# Designing a nanobody against a DUF2325 domain-containing protein from Bacillota

Target sequence: MSVVIIGGHDRMVCQYKQICRQHKCKVKVFTQMPSAFNKKIGTPDLVVLFTNTVSHKMVKCAVAEAKNKKIEIVRSHTSSQAALKEILEEKRR

Starting nanobody, numbered sequentially like the target: EVQLVESGGGLVKPGGSLRLSCAASGFAVRDYRMFWFRQAPGKEREFVSAIRPSGSLRYADSVKGRFTISRDNAKNSLYLQMNSLRAEDTAVYYCVTFIREGFILNMYWGQGTLVTVSS

In silico complex, binder last:
């Protein structure tokens, strides 16, 4: 499963990648809005959107892009390791 | 719209009991998988227990046999009965759920309620 994580804290990126590796997921992490975001998001199997660390504009852009590409998206206000673990468990079940 | 409000936290002696409540609004608890998580001081948040719409239950190994998750669909509430409490159970306890709104799956967390287990 390929996952794109949008948001979270920069200091947590290594932990997010480790959690995804433990769930046998390939991951890209964008803690800030990059240029050409619609192109860089690609077509992952899942988008995880941590809204507590990103602008409203970035949230709207991510949601619109996932909708246009019919990509599954999970939105969470909290960006902890526990939140990510349970999101990945929810999508496996 | 969607809200989860935990209550029932407090100070309790080791070996004591406490019952946590989570009042839900904006959705029916009977239709969604409901969770308890906790975060001890200086530690990351951890899974405690879950109940599925089917009634199927799940517990972390550290709380099995001591904690019981339940729900009251008429009161739209989730509960955690905590027995044989230990100092290591000291944490902020959170009520959590996933709600699908269109194509988006939203993860909601309550504000938390503090449980302190101390002599």
């Amino acid at each position: 499963m390929s996952v794109v994580i949008i948001g979270g804290h920069d200091r947590m990126v290594c932990q997010y990648k480790q959690i995804c590796r433990q769930h046998k997921c390939k991951v890209k992490v964008f803690t800030q809005m990059p240029s050409a975001f619609n192109k860089k998001i690609g077509t992952p199997d899942l988008v995880v959107l941590f809204t507590n660390t990103v602008s409203h504009k970035m949230v709207k852009c991510a949601v619109a892009e996932a909708k246009n590409k019919k990509i599954e998206i999970v939105r969470s206000h909290t960006s902890s390791q526990a939140a990510l673990k349970e999101i990945l468990e929810e999508k496996r079940r | 719209e969607v809200q989860l409000v935990e209550s029932g936290g407090g100070l309790v002696k080791p070996g004591g009991s406490l019952r946590l409540s989570c009042a839900a609004s904006g959705f029916a608890v009977r239709d969604y998988r409901m969770f308890w998580f906790r975060q001890a001081p200086g530690k990351e948040r951890e899974f405690v227990s879950a109940i599925r719409p089917s009634g199927s239950l799940r517990y972390a190994d550290s709380v099995k046999g001591r904690f019981t998750i339940s729900r009251d669909n008429a009161k739209n509430s989730l509960y955690l009965q905590m027995n044989s409490l230990r100092a290591e159970d000291t944490a902020v306890y959170y009520c959590v759920t996933f709600i699908r709104e269109g194509f988006i799956l939203n993860m909601y967390w309550g504000q938390g309620t503090l449980v302190t287990v101390s002599s």

Every structure and outcome here is a computed prediction, with no binding measurement behind it.

## CDR1 and CDR3 along the target's strand and helix

Problem 1. What happens if the starting binder takes Phe35 to Arg in CDR1 and Leu105 to Lys in CDR3?

Solution. The pair brings a predicted gain and becomes the current lead. Arg35 still rests against the target's Glu86 and adds salt bridges to Glu86 and Glu90. Lys105 keeps the backbone hydrogen bonds to the target's strand at Ile73 and Arg75, and also pairs with Glu90. Positive charge probably suits this acidic helix face, though this step cannot divide the credit.

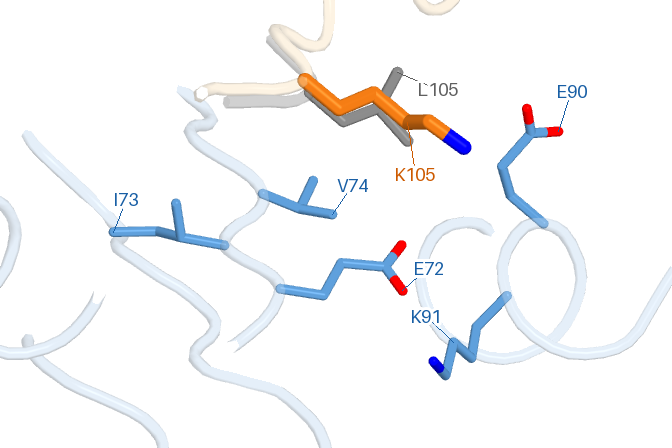
Leu105 to Lys, with the old side chain gray, the new one orange and target residues, including Val74 and Glu90, blue. Each close-up shows one of several predicted models, with close polar atoms joined by dashes; the description keeps to bonds found in a majority of the models.

Problem 2. How does CDR3 respond to Phe103 to Leu with Met107 to Ile?

Solution. The design scores far below the current lead. Leu103 gains a backbone hydrogen bond to the target's Ile73 but gives up the ring's packing against Ala66, Lys67 and Ile73. Branched Ile107 misses the target's Ala83, which the longer methionine reaches. Poorer packing at either position could be responsible.

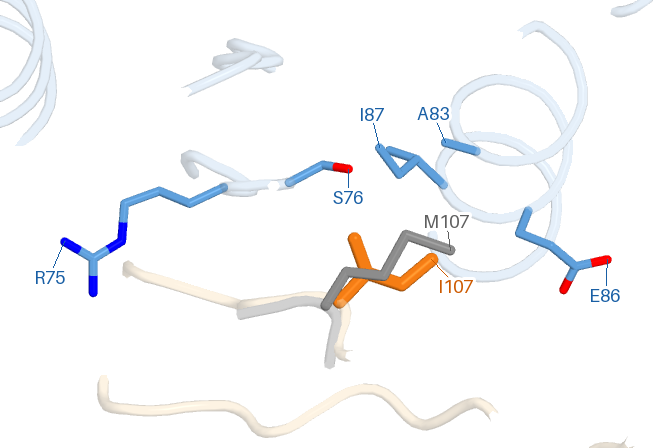
Met107 to Ile beside the target's Ser76, Ala83 and Ile87.

Problem 3. What about Phe98 to Leu and Ile104 to Leu, also in CDR3?

Solution. This is a predicted loss. Phe98 spans the target's Val74, Glu86, Ile87 and Glu90, whereas Leu98 touches only Glu90, and the binder's Lys105 loses its salt bridge. Leu104 retains isoleucine's partners, so suspicion falls on the smaller side chain at 98.

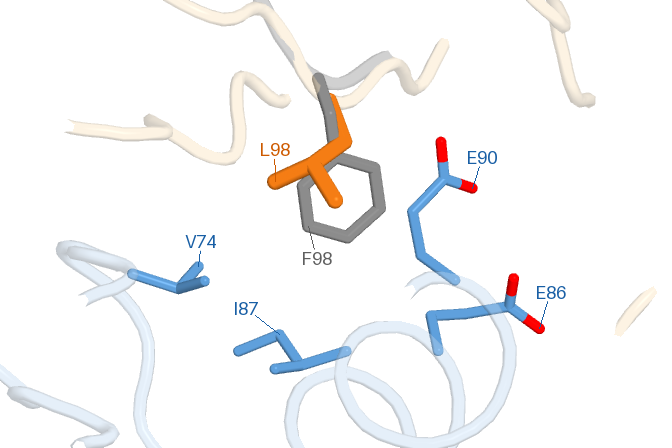
Phe98 to Leu among the target's Val74, Glu86, Ile87 and Glu90.

Problem 4. And if Phe98 to Leu comes with Arg35 to Phe?

Solution. The combination is predicted to be damaging. Leu98 again reaches only the target's Glu90, while Phe35 lies against Glu86 and Glu90 without pairing with their charges. Lost packing and lost salt bridges may both contribute.

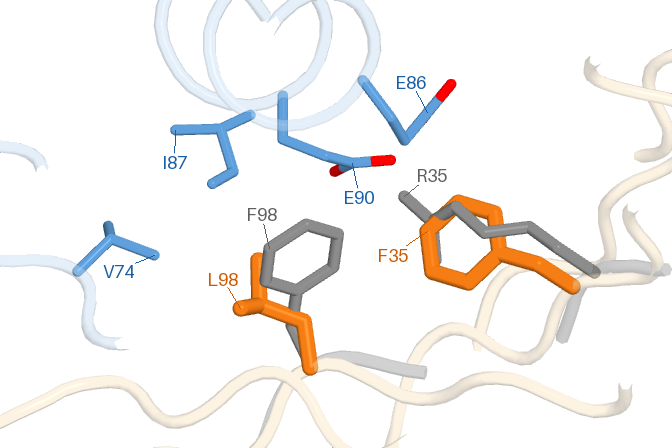
Phe98 to Leu and Arg35 to Phe near the target's Val74, Glu86, Ile87 and Glu90.

## The CDR1 and CDR2 side

Problem 5. What follows from Tyr32 to His in CDR1 and Ser56 to Ile in CDR2?

Solution. The result scores above the current lead, and both substitutions are carried forward. Neither position holds a lasting contact with the target before or after, so the contacts do not explain the gain.

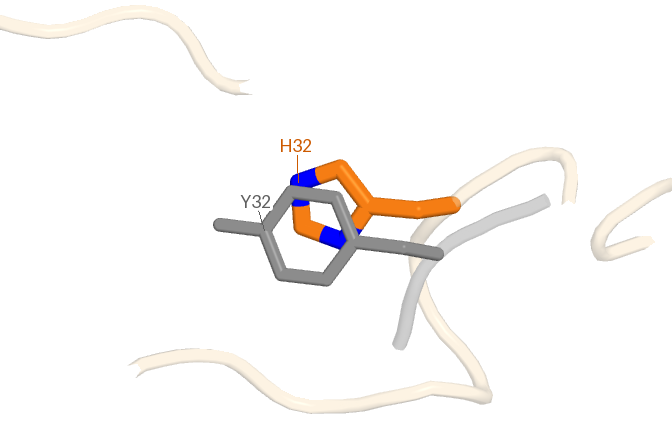
Tyr32 to His, with no target residue near enough to draw.

Problem 6. What does Arg35 to Phe do on its own?

Solution. It causes a large predicted loss. The ring still touches the target's Glu86, but the salt bridges to Glu86 and Glu90 vanish. This isolates position 35 and suggests that covering these carboxylates is a poor substitute for matching their charge.

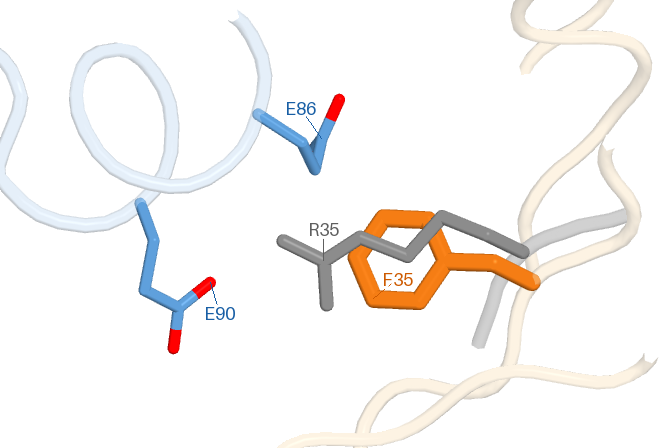
Arg35 to Phe facing the target's Glu86 and Glu90.

Problem 7. How does Arg58 to Lys fare in CDR2?

Solution. It is predicted to be tolerated, but offers no clear gain and is not kept. Arg58 forms a salt bridge with the target's Glu89, while the shorter lysine finds no stable partner. That bridge appears dispensable.

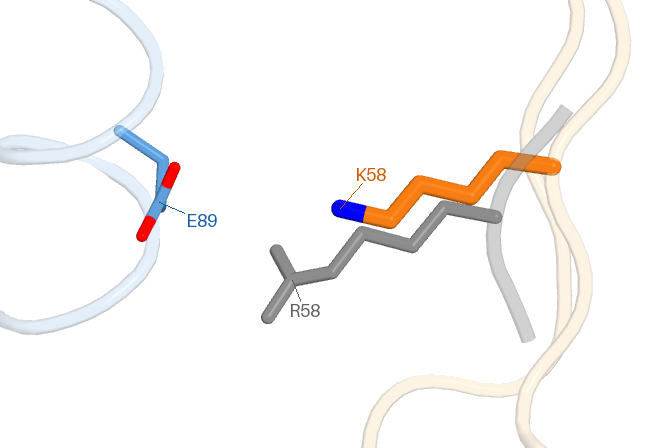
Arg58 to Lys near the target's Glu89.

## CDR3 and the arginines of the other loops

Problem 8. Suppose CDR3 takes Phe98 to Tyr and Ile104 to Trp. What then?

Solution. The predicted loss is large, and the binder can no longer be placed reliably. In the current lead, Phe98 lies between the target's strand and acidic helix, and Ile104 meets the target's Val63, Ile73 and Arg75. An added hydroxyl or a bulky indole might crowd these sites, but there are no trustworthy new contacts to check.

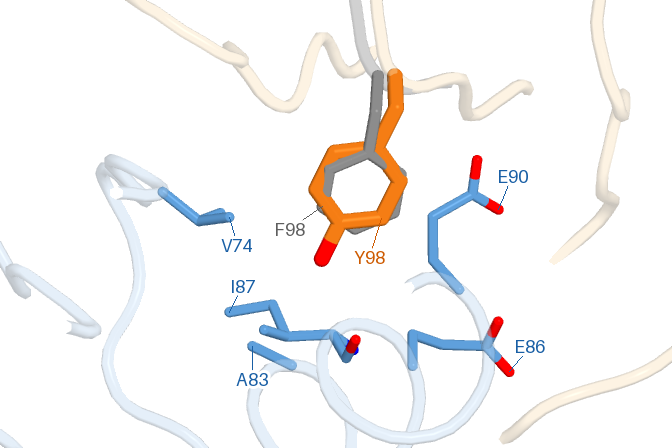
Phe98 to Tyr with the target's Val74, Ala83, Glu86, Ile87 and Glu90.

Problem 9. Where do Arg58 to Tyr in CDR2 and Asn106 to Asp in CDR3 leave the design?

Solution. It scores far below the current lead. Tyr58 leans on the target's Arg93 in place of the bridge to Glu89, and Asp106 turns a hydrogen bond with the target's Arg75 into a salt bridge. Elsewhere, the binder's Phe37 leaves the target's Ala82, and its Phe103 leaves the target's Ala66 and Lys67. The binder seems to shift, gaining polar contacts at the expense of packing.

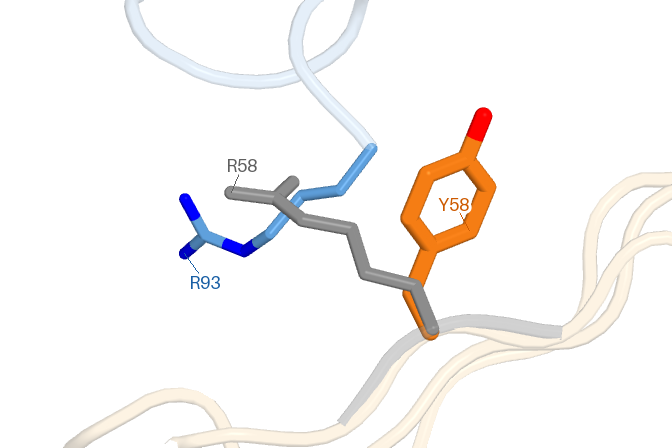
Arg58 to Tyr by the target's Arg93, with the old binder overlaid on the new pose.

Problem 10. What is the effect of Arg35 to Leu in CDR1 with Arg52 to Met in CDR2?

Solution. A predicted loss follows. Leu35 touches the target's Glu86 but cannot form salt bridges. Met52 only grazes the target's Arg93, whose backbone accepts a hydrogen bond from arginine in the current lead. Given step 6, the missing charge at 35 is a likely contributor.

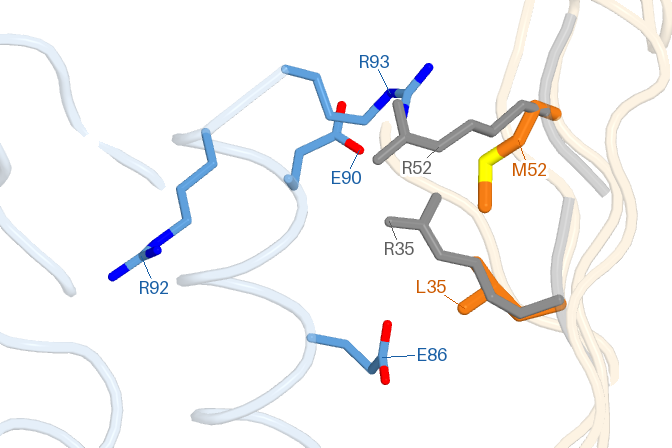
Arg35 to Leu and Arg52 to Met near the target's Glu86, Glu90 and Arg93.

Problem 11. How about Arg58 to Ser in CDR2 with Lys105 to His in CDR3?

Solution. These are predicted to be severely damaging. Ser58 has no settled contact. His105 keeps the strand pairing but trades the salt bridge with the target's Glu90 for hydrogen bonds to Glu72 and Lys91, and the binder's Phe103 loses much of its packing. Since step 7 sheds the bridge at 58 harmlessly, position 105 is the likelier cause.

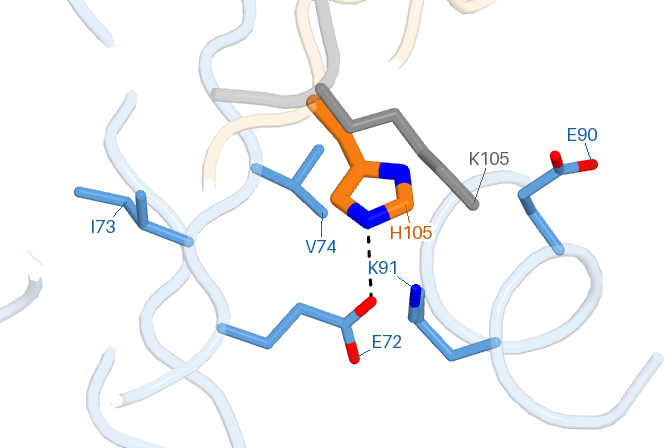
Lys105 to His among the target's Glu72, Val74, Glu90 and Lys91.

Problem 12. What if Arg35 to Phe and Lys105 to Leu restore both starting residues?

Solution. The variant scores far below the current lead. The backbone hydrogen bonds at 105 survive, but neither side chain can form a salt bridge with the target's glutamates. This mirrors step 1 and supports the charge explanation, without isolating Lys105.

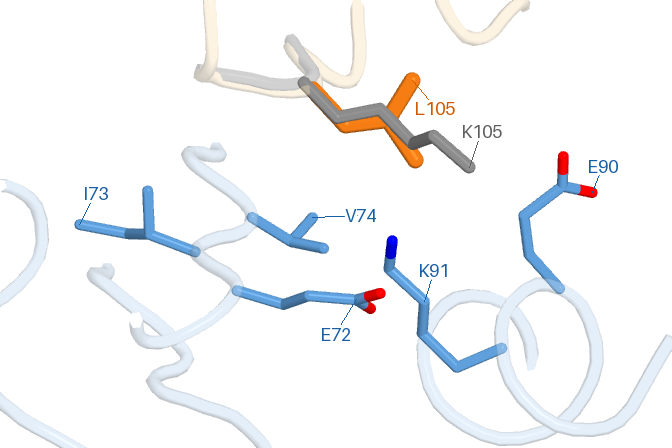
Lys105 to Leu beside the target's Ile73, Val74 and Glu90.

Problem 13. What comes of Phe98 to Lys and Phe103 to Trp in CDR3?

Solution. The outcome is a large predicted loss, with no dependable binding arrangement. Lysine may suit the target's nonpolar Val74 and Ile87 poorly, despite the glutamates nearby. Tryptophan may be too large for phenylalanine's place against the target's Ala66, Lys67, Lys70 and Ile73. Both ideas remain conjecture.

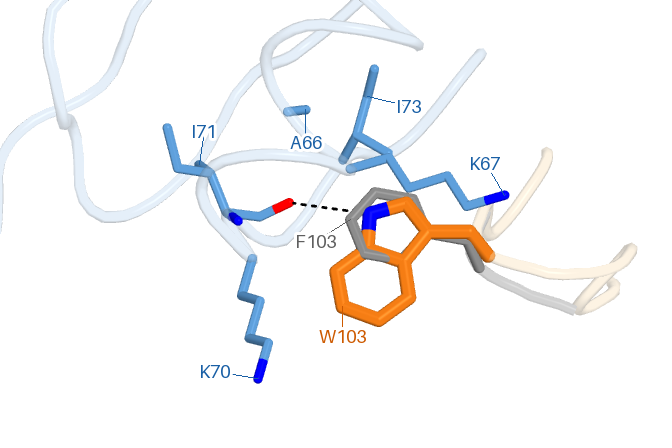
Phe103 to Trp with the target's Ala66, Lys67, Lys70 and Ile73.

## Around the target's Arg75 and Arg93

Problem 14. How does Arg52 to Gly in CDR2 combine with Asn106 to Asp in CDR3?

Solution. The design scores about level with the current lead, which stays. Gly52 forfeits the hydrogen bond to the target's Arg93 backbone, while Asp106 again forms a salt bridge with the target's Arg75. The effects may be small or may cancel. Either way, Asp106 alone seems unlikely to explain step 9.

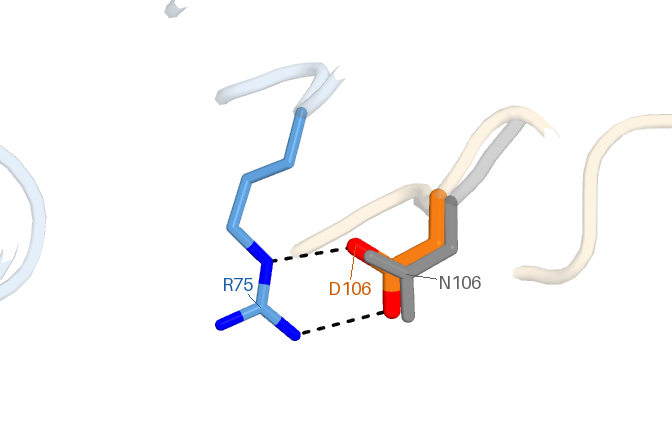
Asn106 to Asp next to the target's Arg75.

Problem 15. What does Pro53 to Arg do in CDR2?

Solution. The substitution is predicted to be tolerated, with no clear change, and is not adopted. Proline makes no persistent contact, while arginine approaches the like charge of the target's Arg93. Any repulsion may be weak, or offset by a new hydrogen bond from the binder's Glu44 to the target's Gln81.

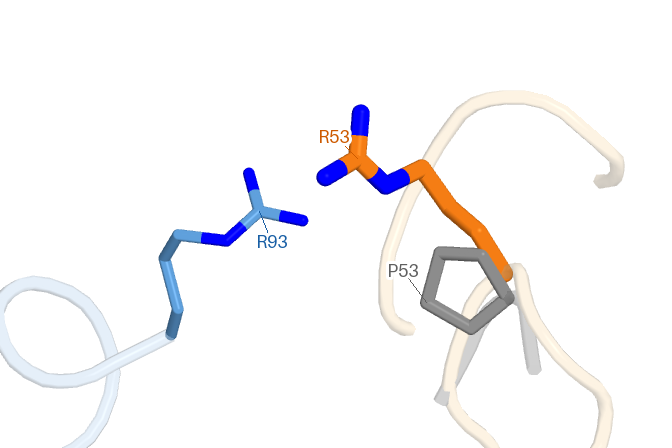
Pro53 to Arg near the target's Arg93.

## CDR1 and CDR3 over the acidic helix

Problem 16. What should we expect from Phe98 to Trp and Ile104 to Gln in CDR3?

Solution. The pair is predicted to be very damaging, and the binder's placement becomes uncertain. Tryptophan could overfill the space over the target's Val74 and Ile87, and polar glutamine could be a poor match for its Val63 and Ile73. Neither can be singled out.

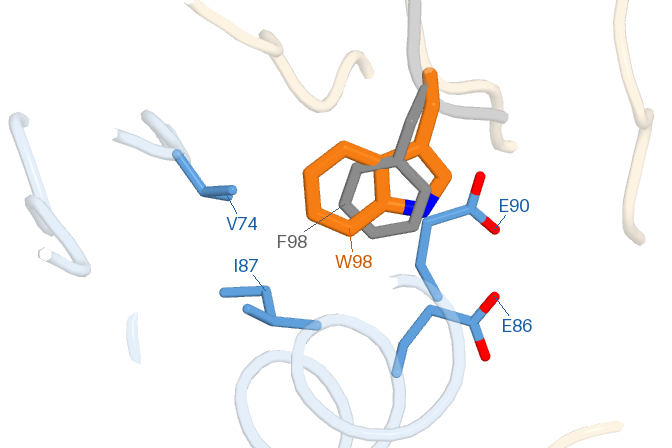
Phe98 to Trp with the target's Val74, Glu86, Ile87 and Glu90.

Problem 17. And from Arg33 to Phe in CDR1 with Phe98 to Asp in CDR3?

Solution. This brings a large predicted loss. Arg33 hydrogen-bonds to the target's backbone at Glu89 and Arg92 and forms a salt bridge with Glu90, whereas Phe33 merely rests on Glu90. Asp98 loses the ring's contacts, and the binder's Arg35 and Lys105 also stop pairing with the target's Glu90. Swapping positive charge for negative beside an acidic surface plausibly disrupts this network.

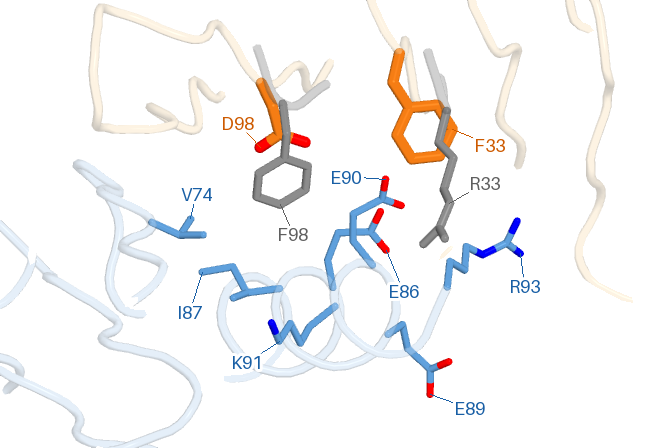
Arg33 to Phe and Phe98 to Asp near the target's Val74, Glu86, Glu89 and Glu90.

Problem 18. How does Ile99 to Val fare in CDR3?

Solution. It is predicted to be advantageous and joins the current lead. Neither residue touches the target consistently, so the contacts give no explanation. An effect on the loop's shape beside the binder's Phe98 is only a possibility.

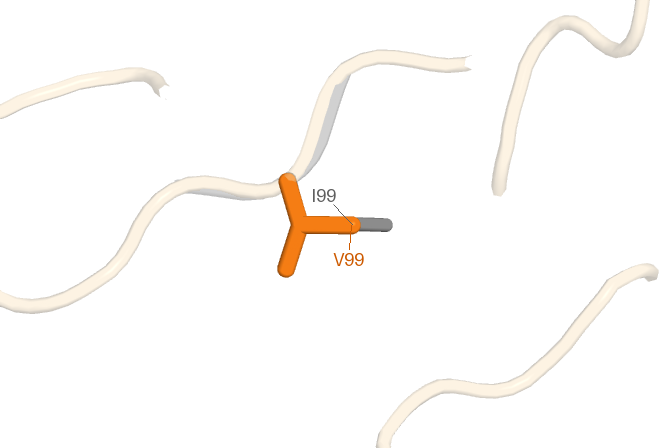
Ile99 to Val, with no target residue close enough to show.

Problem 19. With Val99 in place, what does Arg35 to Phe do?

Solution. It scores far below the current lead, so Arg35 stays. As in step 6, packing against the target's Glu86 remains while the salt bridges to Glu86 and Glu90 go. The binder's Arg33 and Arg52 also lose hydrogen bonds to the target's backbone, which may add to the cost.

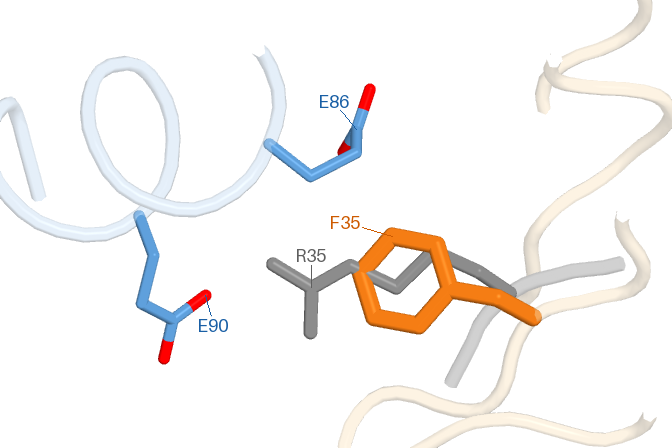
Arg35 to Phe beside the target's Glu86 and Glu90.

## The whole interface

The best design is that of step 18, carrying Tyr32 to His, Phe35 to Arg, Ser56 to Ile, Ile99 to Val and Leu105 to Lys. It scores far above the start, and its interface is predicted with confidence.

Final sequence: EVQLVESGGGLVKPGGSLRLSCAASGFAVRDHRMRWFRQAPGKEREFVSAIRPSGILRYADSVKGRFTISRDNAKNSLYLQMNSLRAEDTAVYYCVTFVREGFIKNMYWGQGTLVTVSS

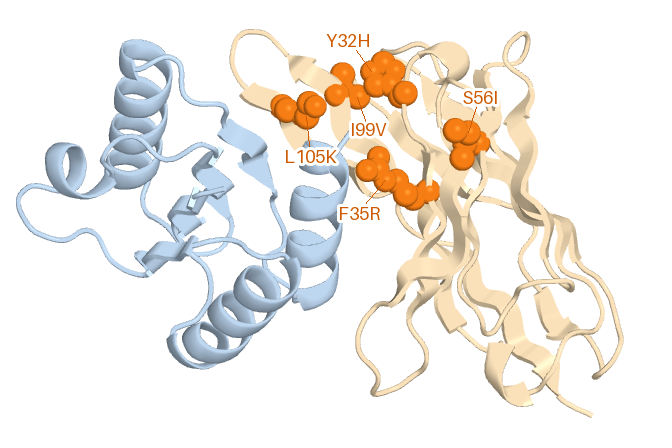
The final complex, with the target pale blue, the binder pale orange and side chains that differ from the start as orange spheres.

What does this target want from a binder? The predictions favor positive side chains facing its Glu86 and Glu90. The binder's Arg35 has the clearest support, since it is tested alone, while the case for Lys105 rests on paired substitutions.

They also favor a CDR3 whose backbone pairs with the target's strand through positions 105 and 107, surrounded by well-fitted nonpolar side chains. Phe98 covers the target's Val74 and Ile87, Phe103 its Ala66 and Ile73, Ile104 its Val63, and Met107 its Ala83 and Ile87. The binder's CDR2 allows some variation at 52, 53 and 58. Its Val99, and His32 with Ile56, are favored for reasons the contacts do not reveal.

The predictions argue against a hydrophobic residue at binder position 35, against trading packing for extra polar contacts, and against changing the size or polarity of the nonpolar CDR3 contacts. That caution applies especially to Phe98, where every replacement tried, always alongside another substitution, comes with a predicted loss.